User: The target is a putative pre-16S rRNA nuclease from Pseudomonadota, and the binder is an antibody Fv, numbered sequentially along each chain.

Target: MTAGSATVLAFDYGERRIGVAIGNLLLREARALTVVANLNREVRFAEMGKLITEWQPERIVVGLPCHPDGTPHEMTQQAKRFGNQLNGRFGVPVFWVDERYSSVAAAAALAEAGVKVSQKTSLDAEAARIILQQYFDEHVPA

Starting design: VH: QVQLQESGPGLVKPSQTLSLTCSFSGFSISTTDYAYGWIRQPSGKGLEWLAYILDDDEKKYNPSLKSRLTISKDTSKNQVSLKITSVTAADTAVYFCARMEQFIVVYWGQGTLVTVSS VL: DIQMTQSTSSLSASVGDRVTITCRASQRISENLAWYQQKPGKAVKLLIYYASKLQSGVPSRFSGSGSGTDYTLTISSLQQEDFATYFCQQYLKPPGTFGQGTKLEIK

The two are predicted to dock like this:
Amino acid sequence: MTAGSATVLAFDYGERRIGVAIGNLLLREARALTVVANLNREVRFAEMGKLITEWQPERIVVGLPCHPDGTPHEMTQQAKRFGNQLNGRFGVPVFWVDERYSSVAAAAALAEAGVKVSQKTSLDAEAARIILQQYFDEHVPA
Amino acid sequence: QVQLQESGPGLVKPSQTLSLTCSFSGFSISTTDYAYGWIRQPSGKGLEWLAYILDDDEKKYNPSLKSRLTISKDTSKNQVSLKITSVTAADTAVYFCARMEQFIVVYWGQGTLVTVSS
Amino acid sequence: DIQMTQSTSSLSASVGDRVTITCRASQRISENLAWYQQKPGKAVKLLIYYASKLQSGVPSRFSGSGSGTDYTLTISSLQQEDFATYFCQQYLKPPGTFGQGTKLEIK
Repeated sequence: MTAGSATVLAFDYGERRIGVAIGNLLLREARALTVVANLNREVRFAEMGKLITEWQPERIVVGLPCHPDGTPHEMTQQAKRFGNQLNGRFGVPVFWVDERYSSVAAAAALAEAGVKVSQKTSLDAEAARIILQQYFDEHVPA
Repeated sequence: QVQLQESGPGLVKPSQTLSLTCSFSGFSISTTDYAYGWIRQPSGKGLEWLAYILDDDEKKYNPSLKSRLTISKDTSKNQVSLKITSVTAADTAVYFCARMEQFIVVYWGQGTLVTVSS
Repeated sequence: DIQMTQSTSSLSASVGDRVTITCRASQRISENLAWYQQKPGKAVKLLIYYASKLQSGVPSRFSGSGSGTDYTLTISSLQQEDFATYFCQQYLKPPGTFGQGTKLEIK
């Protein structure tokens, strides 16, 4: 294939759950994919391995939480560690997106669309979609 | 000031085990943001990755050498170590330890020469 | 394996010259490329990452460019301290592979 894989996976890392989104560098459109339980290191990275094997992403995007004023969030270091571990374990380049409102924005987006969180997407998966869409809008030329 | 210093035997006889240690100063290897590894450079040749270890002790080895390599981390001593078993003349090289971010090597040691000779 | 080729093994130049060093990958690496400076008896120094991003503390006379398979390191006005060996690294496929180096010598 003259171009490599165009697939991008994105993650919204949380202590209990990890939201997952998927998108395409050519289409620059993100969609919510799934949520992974964040039980322990072994389970977490086994599930990440399944996703990476299935989708063969060219790159990974991880949201870095921050407060609305841009100051570091307590989860920032955990999200960065998670992304660096994904890179080290699976060999996929990882890119960062600063997120100030991802959980709030996800709830607002689902409410505006009239989508029940429990039926089609969870808040965590929609937060990952917002992170990936922000990456496309800001870092991938149209 | 982050510094990495390799320590090794200088001379090793064929078939023996080569043991290398990297001591870190100005920085604790218990920090979770980095990976640590070993790179070698045979005389007049290019650089070759050997192994790396993540903050959670996940380890990866150069496949062509994997059966002979062991990497380990000792956070209490602030050290990362490499063992190479059954050495031959082909293992003669300058050995570098490394601290990296997504495999970009931001800090290198100064290198230590190891000669394998009978 | 992704092979990294630096076609020039040695290059002579004078202080003040513009110097260009090239690196070619055997397949597309999507700008996952770093440049390093190696001097005898000193730790290797990172200069450039992501093909064109300048590492903190590196003088602005160093720049990187390229895409796909072809990448360059440029020193816009060579200084006495710039005589060294320069090598590239791809890190698209970890842990990555290195070019064999280009030695920059004083003329």

What does the site look like?

Model: It centres on a target helix bearing Arg81, Asn84, Gln85, Asn87, Gly88 and Arg89, with Arg41 nearby, and continues through a loop containing Gly91 and Pro93 into a strand. VH covers the helix and reaches the strand, while VL meets the loop. All structures and binding outcomes here are predictions, with no experimental measurements behind them.

User: VH Thr32, in CDR-H1, rests against target Arg81. T32L: keep or toss, binding-wise?

Model: Toss; predicted binding worsens, so the starting sequence remains the working design. The candidate has no reliable pose from which to read new contacts. The larger leucine may fit poorly beside the arginine.

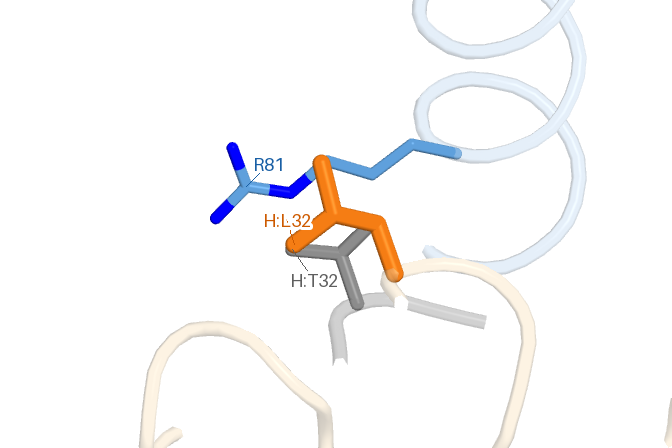
VH T32L is shown beside target Arg81, with the old side chain gray, the new one orange and the target's residues blue. Here and below, any dashes link polar atoms that lie close in one sampled model; the discussion ignores those that don't recur across predictions.

User: VL Pro94, in CDR-L3, lies against target Gly91. How does the P94W candidate compare with the working design in affinity?

Model: It is predicted to outperform it, and P94W is carried forward. The tryptophan itself finds no stable partner on the target. Elsewhere, VL Ser30 gains a hydrogen bond to target Glu58, and VH Tyr52 settles against target Gly88 as VH Phe103 leaves it. The benefit may therefore be indirect, through a shift in how the Fv sits.

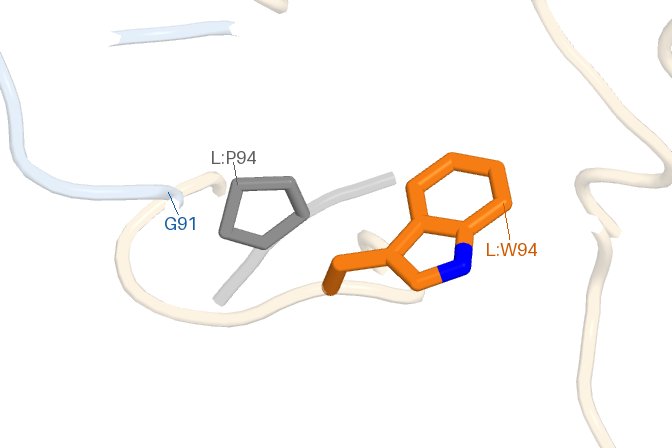
VL P94W is shown with target Gly91.

User: VH Lys60, in CDR-H2, leans on target Arg89 and hydrogen-bonds to its backbone. Does K60E leave binding intact?

Model: No, it severely impairs predicted binding, and no dependable pose emerges. Lysine can donate a hydrogen bond to a backbone carbonyl, whereas glutamate cannot and may repel it. Adding charge to an already acidic loop could also be costly.

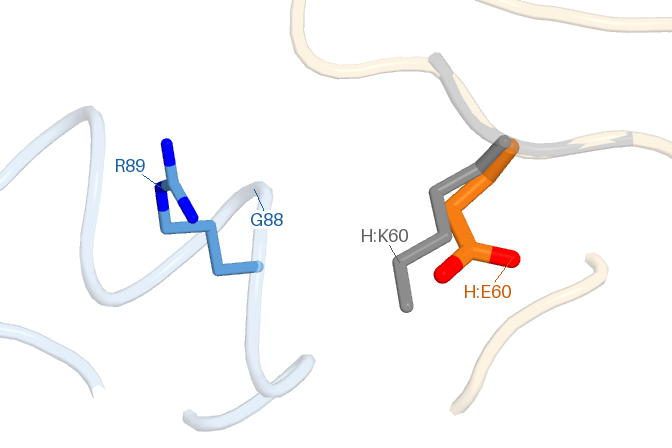
VH K60E is laid onto the earlier design's pose, with target Gly88 and Arg89.

User: VH Tyr52, in CDR-H2, sits against target Gly88 and hydrogen-bonds to its backbone. Determine whether binding rises after Y52R.

Model: No, computed binding falls sharply, and the candidate cannot be placed with confidence. Glycine leaves the helix backbone exposed, which probably suits a flat ring with a hydroxyl. Arginine gives up that shape and brings positive charge toward an arginine-rich surface.

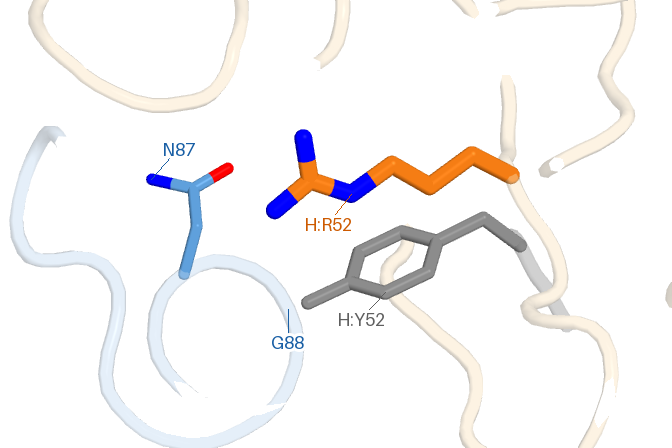
VH Y52R is shown with target Asn87 and Gly88.

User: VH Phe103, in CDR-H3, nestles against target Asn87 and Gly91. Would F103Y strengthen the binder's grip?

Model: No, it greatly weakens the modelled grip. The pose is too uncertain to show new contacts. Since tyrosine adds only a hydroxyl, the ring tip may occupy a spot with neither room nor a partner for a polar group.

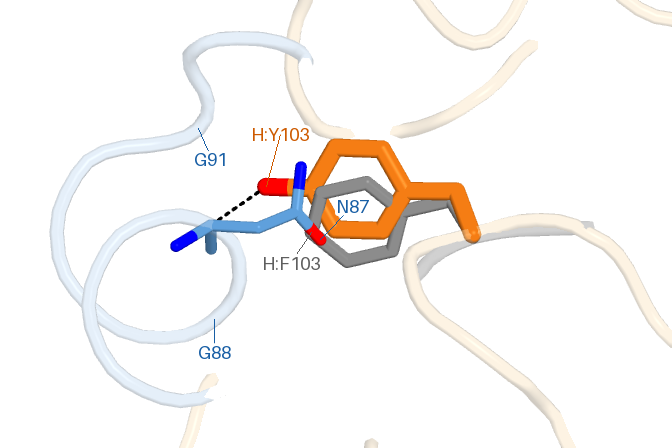
VH F103Y is shown with target Asn87, Gly88 and Gly91.

User: Back to VH Thr32 and its contact with target Arg81. T32S: keep or toss?

Model: Either. Predicted binding is about the same, and the working design retains threonine. Serine makes no lasting target contact. The backbone hydrogen bond from VH Asp33 to target Asn84 also disappears, as does the salt bridge from VH Asp56 to target Arg41. The contacts do not explain why these losses cost so little.

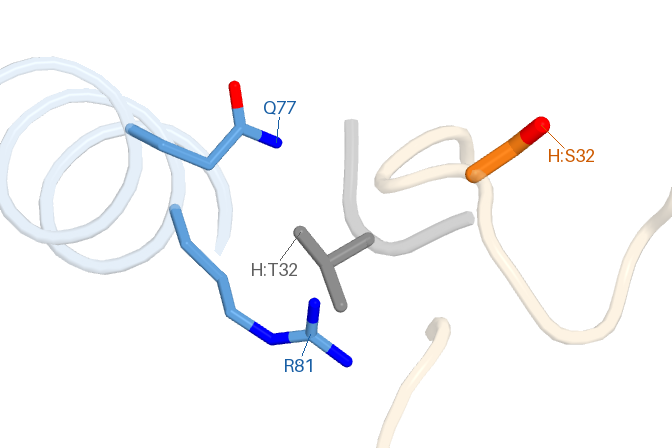
VH T32S is shown with target Gln77 and Arg81.

User: VH Glu58, in CDR-H2, lies along target Arg89 and forms a salt bridge with it. I would like to know how E58W compares with the working design in affinity.

Model: It far outperforms it in the predictions, so E58W joins P94W in the working design. Tryptophan still presses against target Arg89, without the salt bridge. VH Lys60 loses its hold on that arginine, and VL Ser30 loses its hydrogen bond to target Glu58. A broad aromatic face can offer arginine both close packing and cation–π attraction, which plausibly outweighs those losses.

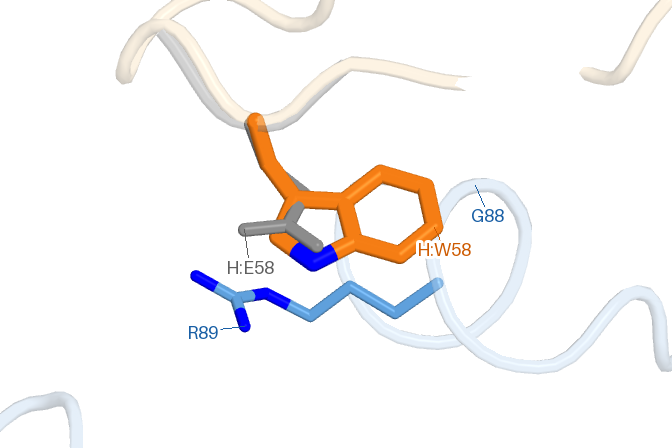
VH E58W is shown with target Gly88 and Arg89.

User: VH Thr32 now hydrogen-bonds to target Gln77 as well as touching Arg81. Does T32S leave binding intact in this setting?

Model: Yes, predicted binding is essentially untouched, and threonine stays. Serine only grazes target Arg81. VH Asp33 comes to rest on that arginine and trades its backbone hydrogen bond to target Asn84 for a side-chain one, while VH Asp56 loses a hydrogen bond to target Gln85. These shifts may roughly cancel.

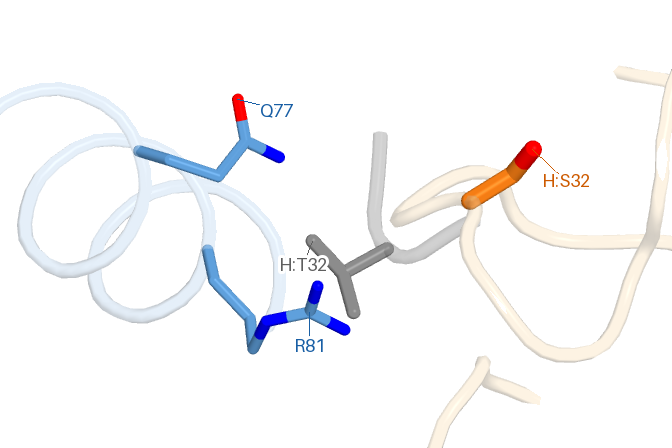
VH T32S is shown with target Gln77 and Arg81.

User: VL Asn32, in CDR-L1, just brushes target Pro93. Determine whether binding rises after N32Y.

Model: No, computed binding stays flat, and the edit is not adopted. Tyrosine hydrogen-bonds to target Glu58 and lies against Glu58, Pro93 and Phe95. Why this wider footprint brings no gain is unclear, though the cost of stripping water from the glutamate might offset it.

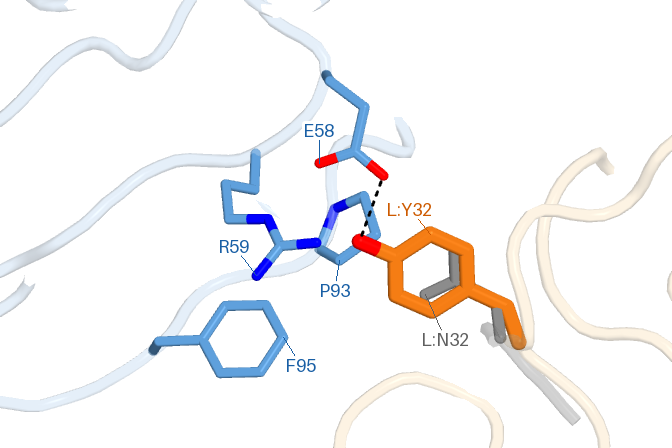
VL N32Y is shown with target Glu58, Arg59, Pro93 and Phe95.

User: VH Trp58 rests on target Arg89. Would W58V strengthen the grip?

Model: No, the predicted grip becomes much weaker. Valine still touches target Arg89, so contact alone seems insufficient. Its small, branched side chain is hydrophobic, but probably cannot replace the broad ring surface that tryptophan offers.

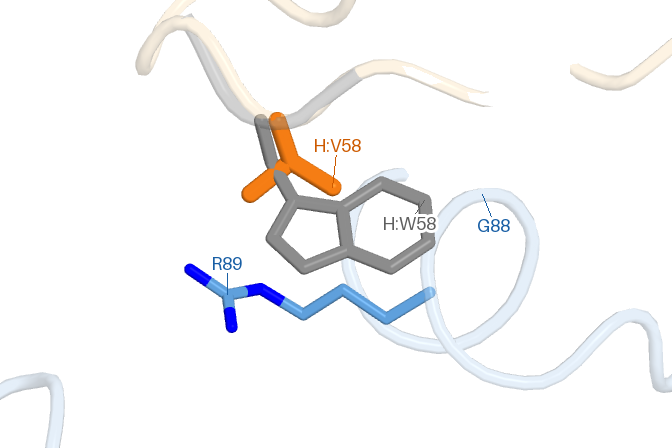
VH W58V is shown with target Gly88 and Arg89.

User: VH Asp55, in CDR-H2, sits against target Arg81 in a salt bridge and hydrogen-bonds to target Gln85. D55R: keep or toss?

Model: Toss; predicted binding worsens greatly, with no trustworthy pose to inspect. The edit puts a long, positive side chain where a short acid pairs with target Arg81, likely turning attraction into repulsion.

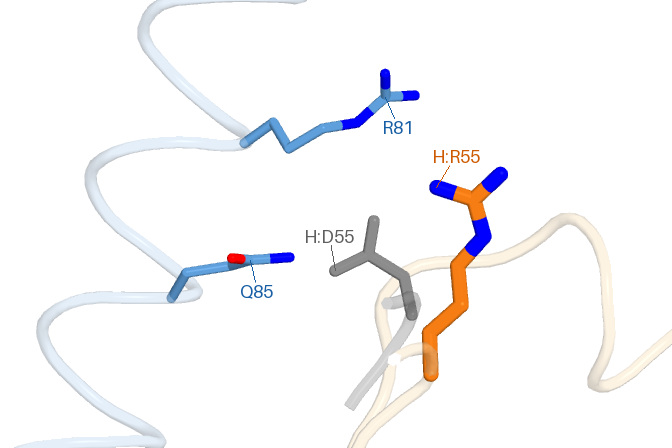
VH D55R is shown with target Arg81 and Gln85.

User: VL Ser30, in CDR-L1, lies against target Glu58. How does S30A compare with the working design in affinity?

Model: It matches it closely in the predictions, and serine stays. Alanine keeps only a faint contact with target Glu58, suggesting that the serine hydroxyl contributes little in this design.

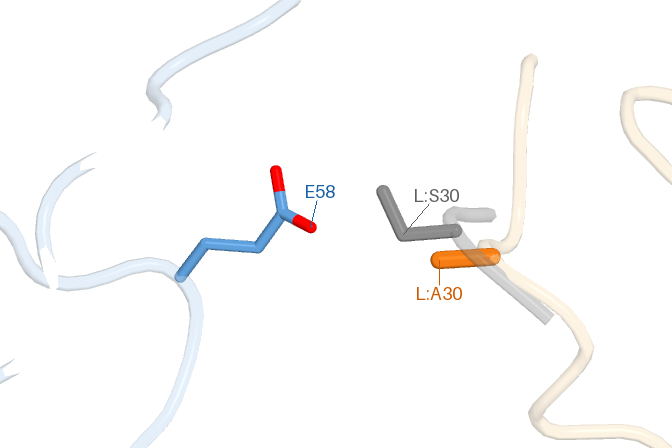
VL S30A is shown with target Glu58.

User: VL Arg28, also in CDR-L1, skims target Thr2 and Glu58. Does R28S leave binding intact?

Model: Yes, modelled binding is essentially unchanged, and the working design keeps arginine. Serine has no persistent target contact. The arginine's glancing contacts are probably too loose for their removal to matter.

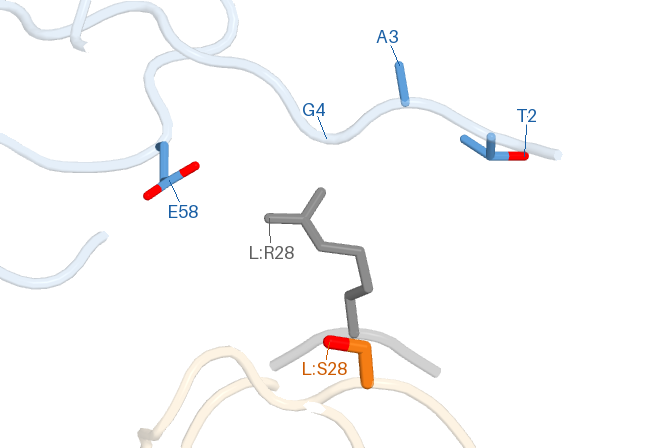
VL R28S is shown with target Thr2, Ala3, Gly4 and Glu58.

User: Return to VL Ser30, resting on target Glu58. Determine whether binding rises after S30N.

Model: No, it is predicted to stay level, so serine again remains. Asparagine does not engage the target consistently. Together with the alanine candidate, this suggests a tolerant position at the rim of the interface.

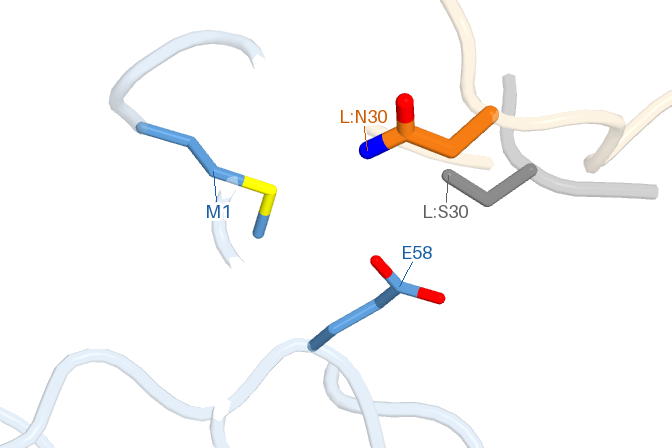
VL S30N is shown with target Met1 and Glu58.

User: VH Asp55 pairs with target Arg81 and hydrogen-bonds to target Gln85. Would D55G strengthen the grip?

Model: No, it sharply weakens the computed grip. Glycine holds no stable contact with the target, and a new hydrogen bond from VH Thr32 to target Arg81 does not make up the difference. Since both removing and reversing the charge are so costly, the aspartate's own interactions probably matter, although glycine may also loosen the loop.

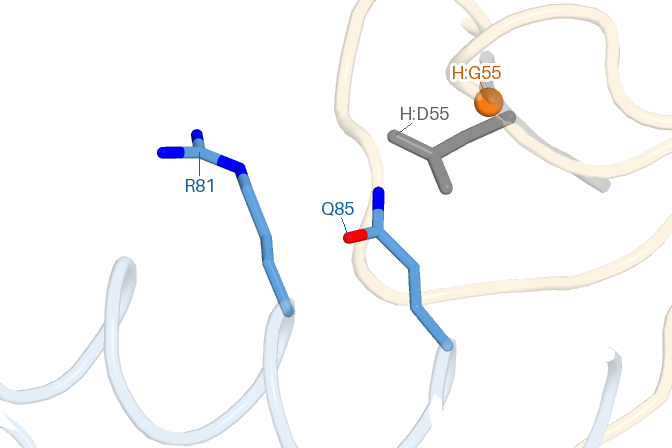
VH D55G is shown with target Arg81 and Gln85.

User: Consider VH Trp58 against target Arg89 again. W58Q: keep or toss?

Model: Toss; predicted binding is far worse. Glutamine still meets target Arg89, and hydrogen bonds return from VH Lys60 to that residue's backbone and from VL Ser30 to target Glu58. However, VH Asp56 loses its salt bridge to target Arg41, and VH Phe103 leaves target Asn87. Glutamate, valine and glutamine all reach target Arg89 yet trail tryptophan badly, pointing to the large ring as the likely advantage.

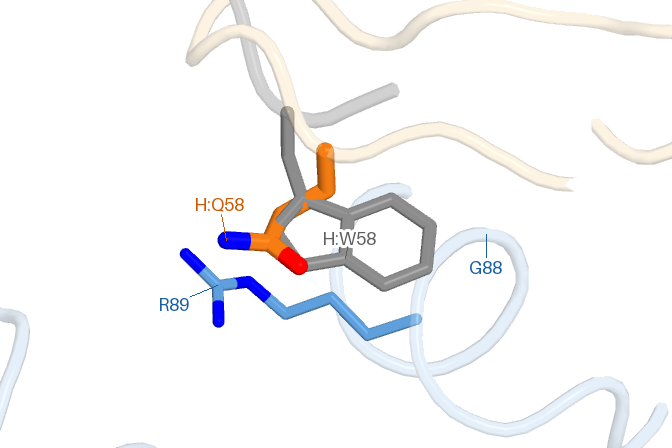
VH W58Q is shown with target Gly88 and Arg89.

User: VH Ala35, in CDR-H1, has no consistent contact with the target. How does A35H compare with the working design in affinity?

Model: It is predicted to outperform it, and A35H is carried forward. Histidine fits against target Asn84 and Gly88, hydrogen-bonding to the backbone of Asn84 and to Asn87. New packing also appears between VH Leu54 and target Gln85, VH Trp58 and target Gly88, and VH Phe103 and target Gly91. The polar ring seems to bridge a gap that alanine cannot span, seating its neighbours more closely.

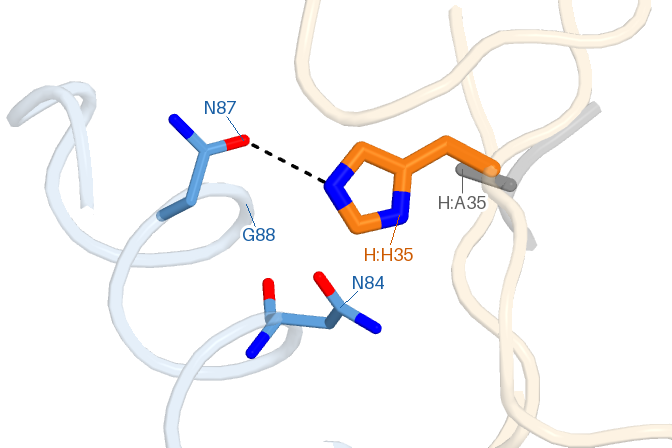
VH A35H is shown with target Asn84, Asn87 and Gly88.

User: Which design is best overall, and what does this target want from a binder?

Model: The best combines VL P94W, VH E58W and VH A35H. It is predicted to bind far better than the start, with a confidently modelled interface.

Final design: VH: QVQLQESGPGLVKPSQTLSLTCSFSGFSISTTDYHYGWIRQPSGKGLEWLAYILDDDWKKYNPSLKSRLTISKDTSKNQVSLKITSVTAADTAVYFCARMEQFIVVYWGQGTLVTVSS VL: DIQMTQSTSSLSASVGDRVTITCRASQRISENLAWYQQKPGKAVKLLIYYASKLQSGVPSRFSGSGSGTDYTLTISSLQQEDFATYFCQQYLKWPGTFGQGTKLEIK

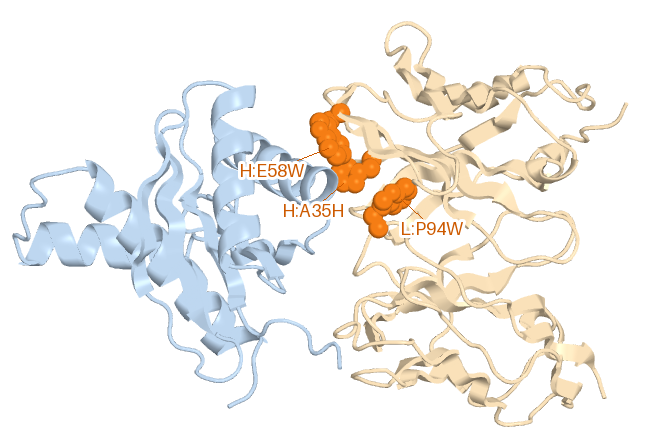
The whole final complex is shown with the target pale blue, the binder pale orange and the side chains that differ from the start as orange spheres.

The predictions favor a binder whose VH closely fits the target helix. That means an acid at VH 55 for target Arg81 and Gln85, a large aromatic at VH 58 for target Arg89, and histidine at VH 35 for target Asn84 and Asn87. They also favor keeping VH Tyr52 over target Gly88 and VH Phe103 against target Asn87 and Gly91. VH Asp56 pairs with target Arg41 and Arg89, and VH Gln102 hydrogen-bonds to target Asn87 and the Val94 backbone, though no candidate tests either.

In VL, tryptophan at 94 is favored, apparently indirectly, while the edits at 28, 30 and 32 make little difference. For predicted binding, avoid arginine at VH 52 or 55, glycine at VH 55, smaller nonaromatic side chains at VH 58, tyrosine at VH 103 and leucine at VH 32. Glutamate at VH 60 is also disfavored, at least alongside VH Glu58.